Variants of a minibinder against a Microcystis FHA domain protein

The target was an FHA domain-containing protein from Microcystis.

Target sequence: MITLTLLHPSQATPLQHWQFDNDQSTILVGRALDNHVVLYSAVVSRRHIEIRHNDQGDWELENLGTNGTFVNGKPIEKTAVVDGMVVRFATSGPQIQIRLIDEDEQPKLILKPLEALLADDRIQPEKDTIAS

Starting binder sequence: SREELLENPEGLSDEELIFRALIFAGSEEEADEILKEMVRSMKTEEAFERAFKEFIRKAGKGLSEAEKAQMFYMLADDFKAALAAQ

Predicted starting complex, target first:
Amino acid sequence: MITLTLLHPSQATPLQHWQFDNDQSTILVGRALDNHVVLYSAVVSRRHIEIRHNDQGDWELENLGTNGTFVNGKPIEKTAVVDGMVVRFATSGPQIQIRLIDEDEQPKLILKPLEALLADDRIQPEKDTIAS
Amino acid sequence: SREELLENPEGLSDEELIFRALIFAGSEEEADEILKEMVRSMKTEEAFERAFKEFIRKAGKGLSEAEKAQMFYMLADDFKAALAAQ
Repeated sequence: MITLTLLHPSQATPLQHWQFDNDQSTILVGRALDNHVVLYSAVVSRRHIEIRHNDQGDWELENLGTNGTFVNGKPIEKTAVVDGMVVRFATSGPQIQIRLIDEDEQPKLILKPLEALLADDRIQPEKDTIAS
Repeated sequence: SREELLENPEGLSDEELIFRALIFAGSEEEADEILKEMVRSMKTEEAFERAFKEFIRKAGKGLSEAEKAQMFYMLADDFKAALAAQ
């Protein structure tokens, strides 16, 4: 089991996660809608990383993105996946934590719905402005 | 100003710029240029938030709440960074 978790940049709390069986041959991550993991960030390439099994059956991550892929602040092109590894897309883009251990279905955090995010006083529908 | 109009070469609406940044941009260089156009057109986080709501109303059918939240947070962070960099 491999789990990818998108992290909140300031709070480091999970925003979203994806799980894949070890049967999954390839995991594509990027901005294009036909990736297995879609990241909605302008600095992320349409195909930014590929995670696949190497010849030894271990998970391996390869950078495909022009803005680069970073682990521990260092650019990587191809690396073995290590449990708990945090991958940053571009120098200032999203971060994903990768877990190889099946955490026995502990939901990390419940993602807030968009309506809850937009319920901040300054994010009111335009209707309120017009009605007044 | 005339410079502002010239820097938005296709006259795209704010929600179309969001669509282009998230879905259409084919390269990082193109996406970066769209972010710059978004900053020039929207100018503020409040304007970005309004445009984002309109984008969701037009193109958000079929998206889960989690997907909408990811889109908002990720692109808002990109916009804030681009706005600060001007």

Every structure and outcome here reflects a computed prediction of the interface, with nothing measured at the bench.

The starting design served as the first reference. The change D78K replaced a binder aspartate in helix 5 that hydrogen-bonded to the target's Ser41 and the backbone of Ala42. Predicted binding was weaker, and the mutant could not be placed reliably. Lysine probably could not stand in for the carboxylate as a hydrogen-bond acceptor.

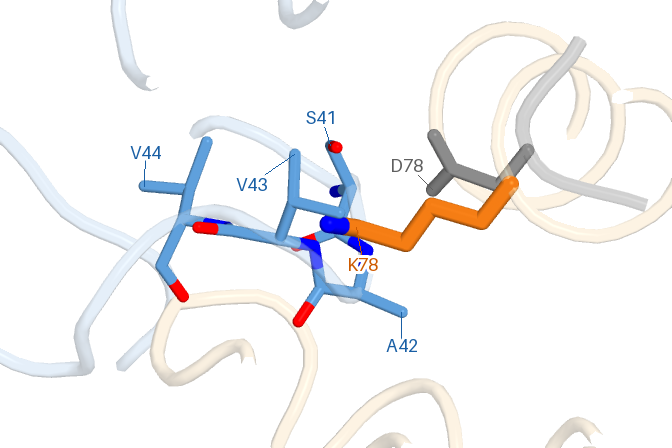
D78K laid onto the reference pose, with the old side chain gray, the new one orange, and target residues Ser41 to Val44 blue. In every panel, a dashed line is a polar contact in that particular model; the discussion ignores those that don't recur across predictions.

S27W and A31Y enlarged two binder residues: Ser27, in a loop grazing target Arg31, and Ala31, in helix 3 against target Ala42. This mutant scored below the reference, and its position on the target was uncertain. Crowding was plausible, though either ring could have caused it.

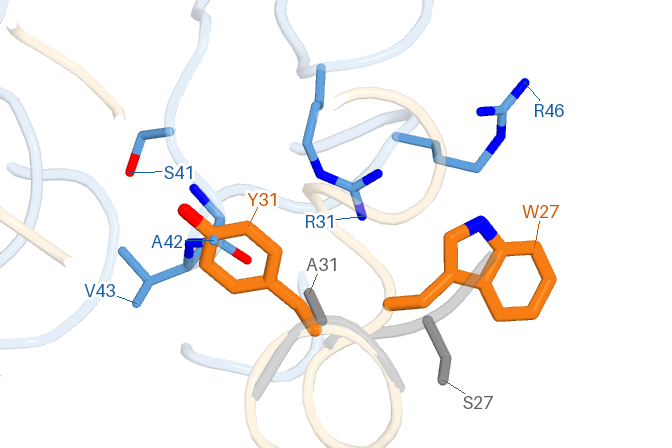
S27W and A31Y laid onto the reference pose near target Arg31, Ala42 and Arg46.

M74F altered a helix 5 methionine resting on target Leu6, Tyr40, Ser41 and Pro94. Predicted affinity was essentially unchanged, and the methionine stayed. Phenylalanine kept Leu6 and Pro94 but exchanged Tyr40 and Ser41 for Pro9, suggesting that this largely nonpolar patch accepted more than one hydrophobic shape.

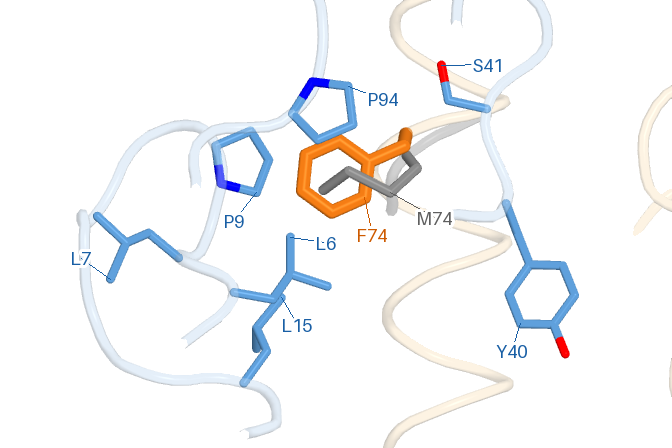
M74F among target Leu6, Pro9, Tyr40, Ser41 and Pro94.

D77A shortened a helix 5 aspartate that only brushed target Pro9. Predicted binding was far stronger, and the mutant became the reference. Ala77 sat against Pro9, where a methyl group probably suited the nonpolar ring better than a charge that needed to stay hydrated.

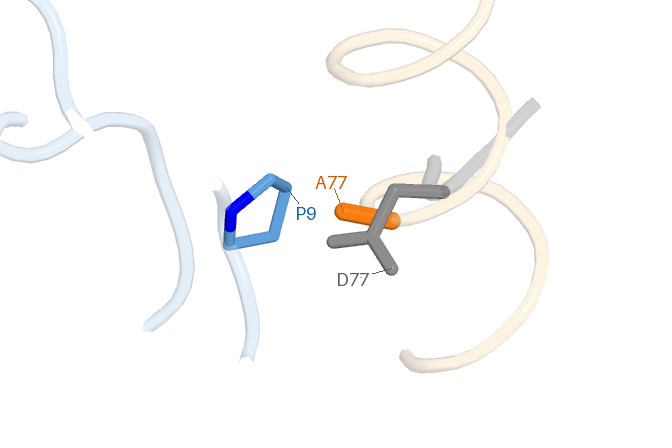
D77A beside target Pro9.

On this background, A31L lengthened the binder alanine that lay against target Ala42. The mutant was far inferior by the score and had no dependable bound arrangement. Together with the earlier tyrosine mutant, this single change suggested that position 31 had little room to spare.

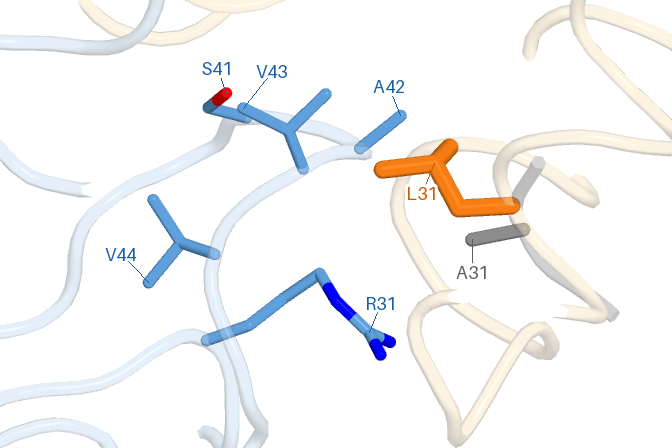
A31L laid onto the reference pose near target Arg31 and Ser41 to Val44.

A21W and E28S came together. Binder Ala21 had scarcely reached target Arg31, while Glu28, in helix 3, touched and hydrogen-bonded to target Ser45. Predicted affinity was much lower, and no trustworthy placement emerged. The bulk of tryptophan, the removal of the glutamate, or both might have been responsible.

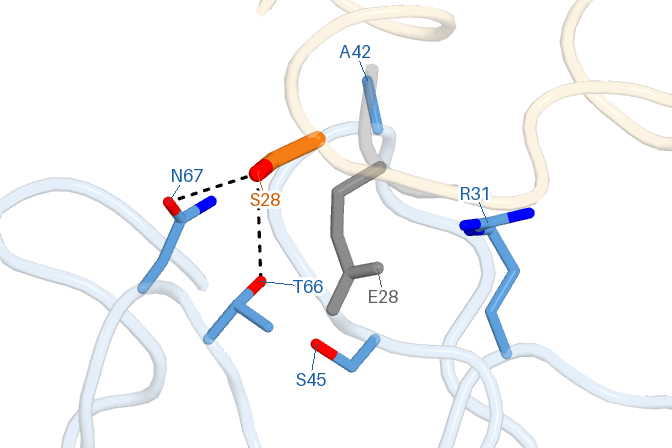
E28S with target Arg31, Ala42, Ser45, Thr66 and Asn67.

E65A and K68L removed two charges from helix 5, where Glu65 hydrogen-bonded to the backbone of target Leu114 and Lys68 leaned on the same leucine. The pair scored below the reference. Ala65 made no lasting contact, Leu68 hardly reached Leu114, and the binder shifted, separating its Glu28 from target Ser45 and its Ala31 from target Ala42. The hold on Leu114 may therefore have helped orient the whole binder.

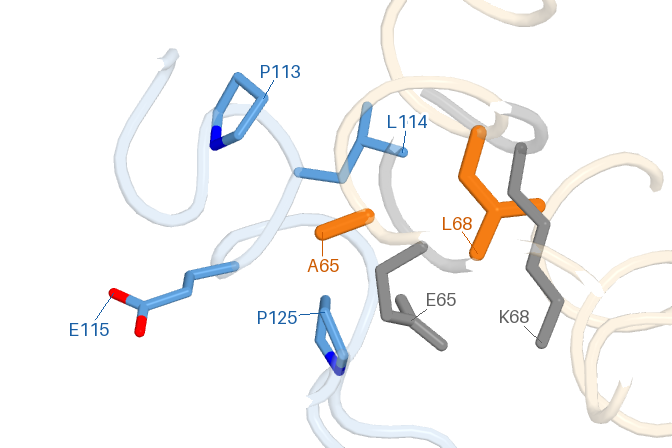
E65A and K68L near target Pro113, Leu114 and Glu115.

E49H changed a helix 4 glutamate that had no consistent partner on the target. The mutant scored about level with the reference and was not retained. His49 met target Gln124, and binder Ala66 and Gln70 gained contacts with target Gln16 and Leu39, respectively, but these additions apparently counted for little.

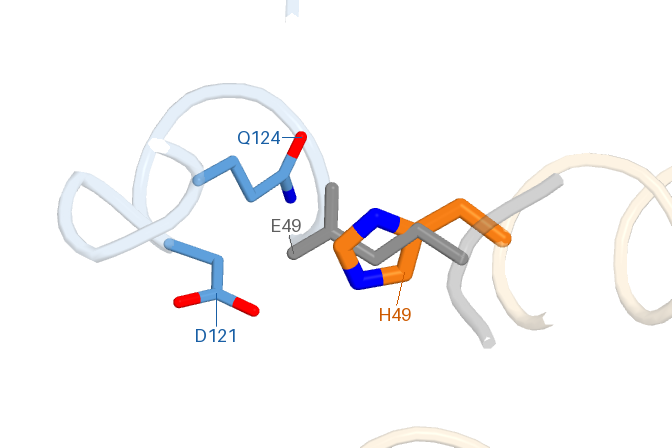
E49H with target Asp121 and Gln124.

E28Y and D78E altered two hydrogen-bonding binder residues, Glu28 at target Ser45 and Asp78 at target Ser41 and Ala42. Predicted binding was far weaker, and the complex could not be modelled with confidence. The longer acid might have overshot its partners, or the tyrosine might have fitted poorly; the pairing left this open.

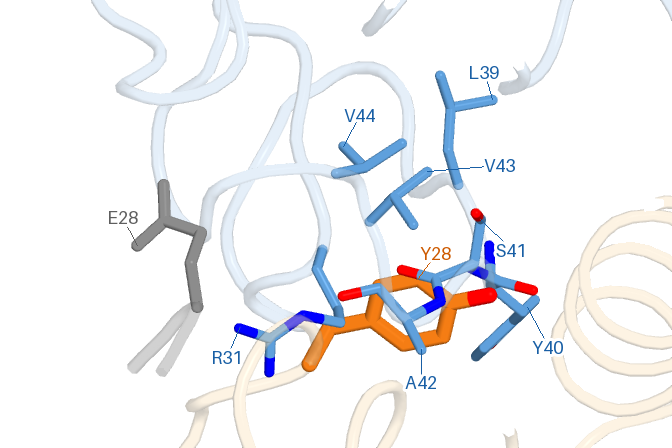
E28Y laid onto the reference pose near target Arg31 and Leu39 to Val44.

A76K placed a lysine at a helix 5 position with no persistent target contact. This mutant scored far above the reference and replaced it, carrying D77A along. Lys76 also lacked a steady partner on the target, but contacts moved elsewhere. Binder Leu6 reached target Leu33, binder Leu22 traded target Tyr40 for Ala42 and hydrogen-bonded through its backbone to Arg31, and binder Met74 left target Ser41. The effect seemed indirect, and the contacts did not reveal how lysine produced it.

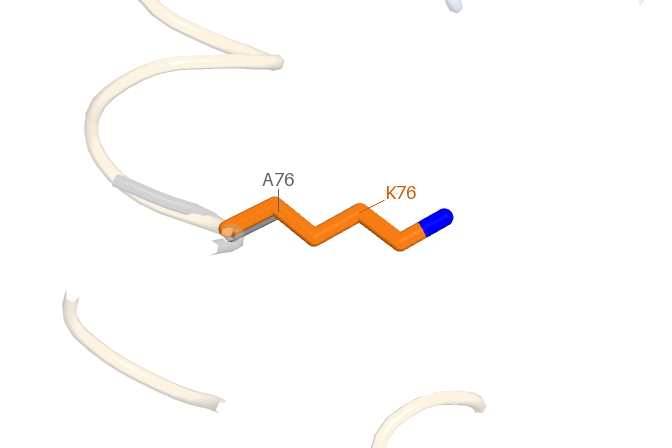
A76K with the old binder laid onto the new pose and no target residue near enough to draw.

F24I replaced a helix 2 phenylalanine lying against target Leu33. Predicted affinity hardly moved, and the reference stood. Ile24 only skimmed target Arg46, and binder Leu22 lost its bond to Arg31. Gains elsewhere, including a hydrogen bond from binder Tyr73 to target Asp121, may have compensated.

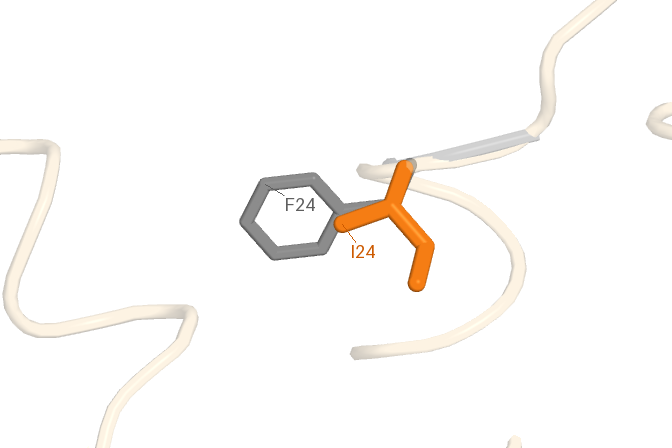
F24I with the old binder laid onto the new pose and no target residue within drawing range.

Q70M changed a helix 5 glutamine that touched target Leu6, Leu39 and Tyr40 and hydrogen-bonded to Gln16 and the backbones of Val38 and Tyr40. By the score, the mutant was far inferior. Methionine lay against target Leu6, Gln16 and Trp18 but made none of those bonds. An amide can both donate and accept hydrogen bonds, and nonpolar contact apparently could not replace that pairing with the target backbone.

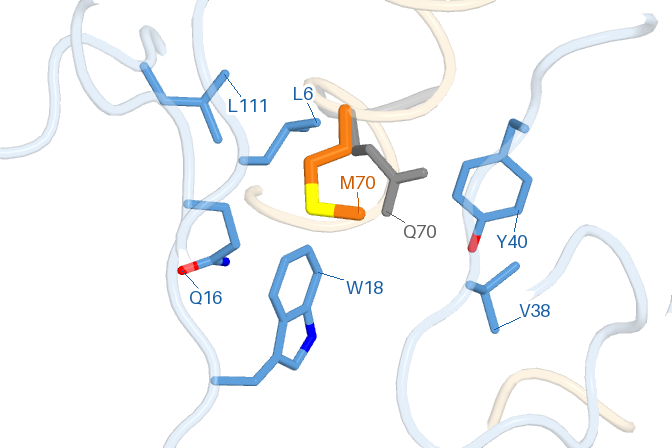
Q70M near target Leu6, Gln16, Trp18, Val38 and Tyr40, with the old binder laid onto the new pose.

R2L and Y73V affected separate helices. Arg2 in helix 1 contacted target Leu33 and Val38, and Tyr73 in helix 5 covered target His8, Pro9 and Leu15. Predicted affinity was lower. Leu2 touched Leu33 and Tyr40, Val73 no longer reached His8, and binder Leu6 and Ala66 lost contacts as well. Valine was perhaps too short, although its effect could not be separated from that of R2L.

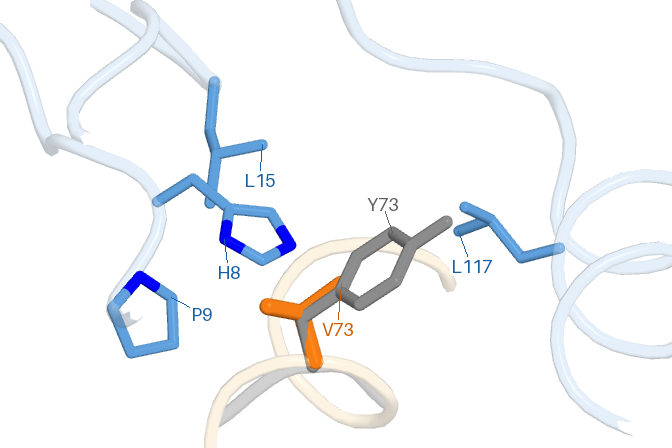
Y73V near target His8, Pro9, Leu15 and Leu117, with the old binder laid onto the new pose.

E28H and K53L replaced the glutamate bonded to target Ser45 and a helix 4 lysine without a regular target contact. The mutant scored far below the reference. His28 hydrogen-bonded to target Thr66 and the Ala42 backbone and touched Val43 and Val44, while Leu53 met target Leu118. However, the Ser45 bond disappeared, as did the binder Leu6 and Leu22 contacts that had arrived with A76K. Those losses may have outweighed the gains, with neither change clearly to blame.

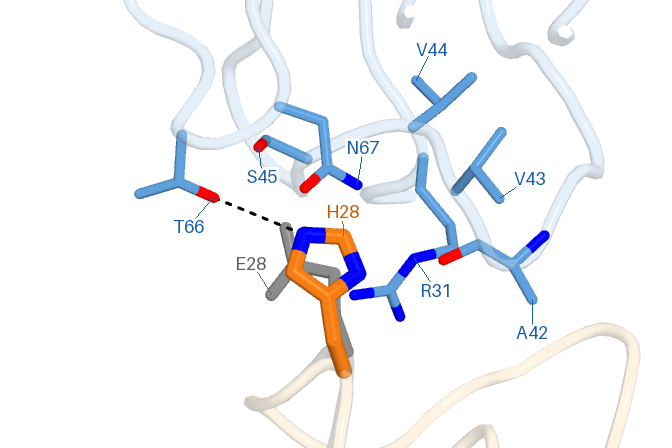
E28H near target Ala42 to Ser45 and Thr66, with the old binder laid onto the new pose.

F24I was then paired with E28R, changing the binder residues that met target Leu33 and Ser45. Predicted binding was about as strong as before, and neither change was kept. Arg28 rested on target Val43 and Asn67, Ile24 grazed Arg46, and the backbone bond to target Arg31 passed from binder Leu22 to Ser27. Since F24I alone had been neutral, position 28 seemed not to require an acid.

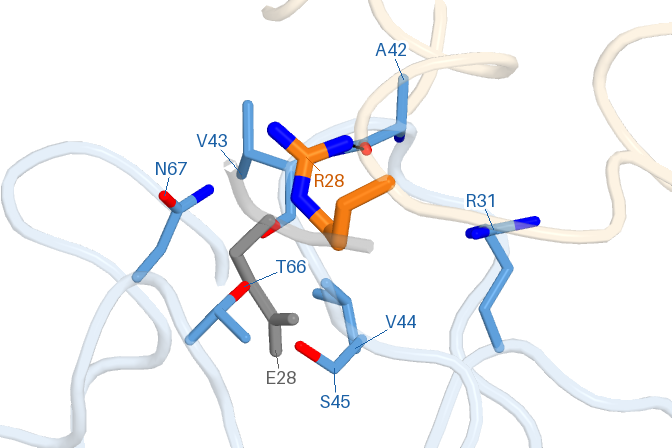
E28R with target Arg31, Val43, Ser45 and Asn67.

Q70N and M74L modified the helix 5 amide bonded to target Gln16, Val38 and Tyr40 and the methionine now touching target Leu6, Pro9, Tyr40 and Pro94. Predicted affinity was higher, and both changes were adopted. Asn70 preserved the hydrogen bonds with a shorter side chain, and Leu74 fitted against target Leu6, Leu39, Tyr40, Ser41 and Pro94. Binder Ile23, Glu65 and Tyr73 also gained interactions with target Tyr40, Pro113 and Asp121, respectively. The helix may have seated more snugly, but the credit belonged to the pair.

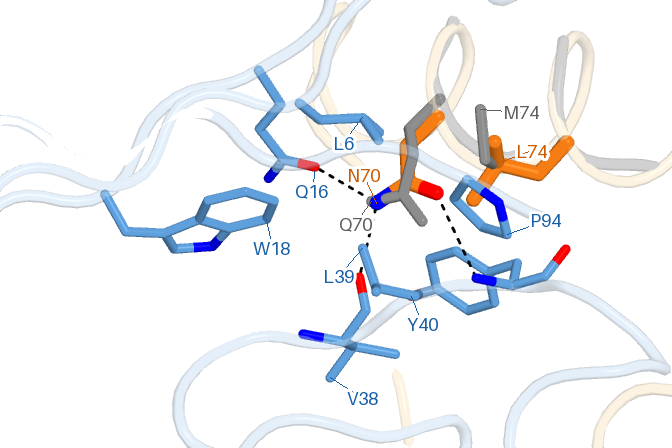
Q70N and M74L near target Leu6, Gln16, Val38 to Tyr40 and Pro94, with the old binder laid onto the new pose.

The best design overall combined Q70N, M74L, A76K and D77A, all in helix 5. It scored far above the start, and its interface was predicted with confidence.

Final binder sequence: SREELLENPEGLSDEELIFRALIFAGSEEEADEILKEMVRSMKTEEAFERAFKEFIRKAGKGLSEAEKANMFYLLKADFKAALAAQ

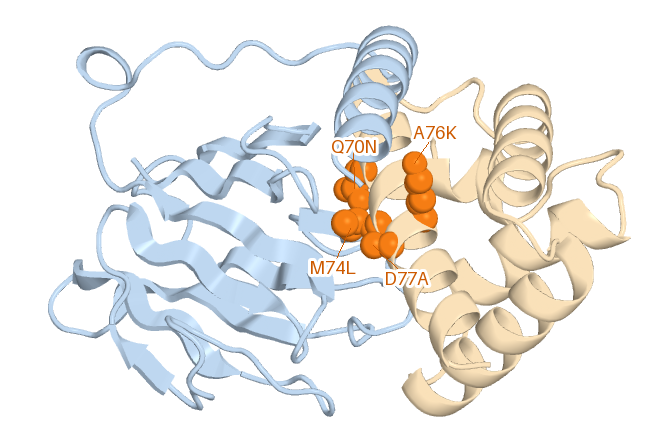
The final complex, with the target pale blue, the binder pale orange and the side chains that differ from the start as orange spheres.

The predictions favored a binder whose helix 5 combined short polar side chains with close nonpolar packing. That meant an amide at position 70 for target Gln16 and the Val38 and Tyr40 backbones, aspartate at 78 for Ser41 and Ala42, and a hydrophobic residue at 74 for Leu6 and Pro94, with Asn70 and Leu74 the best pairing tried. Alanine was preferred at 77, against target Pro9, and lysine at 76, for unexplained reasons. Paired changes gave more tentative support to binder Tyr73 and Arg2, and to Glu65 and Lys68 near target Leu114.

Elsewhere, the predictions favored a small residue at binder position 31 and accepted glutamate or arginine at 28, while positions 24 and 49 tolerated the changes tried. They argued against bulk at 31, an acid at 77, a positive charge at 78, and giving up the hydrogen bonds at 70 for hydrophobic contact alone.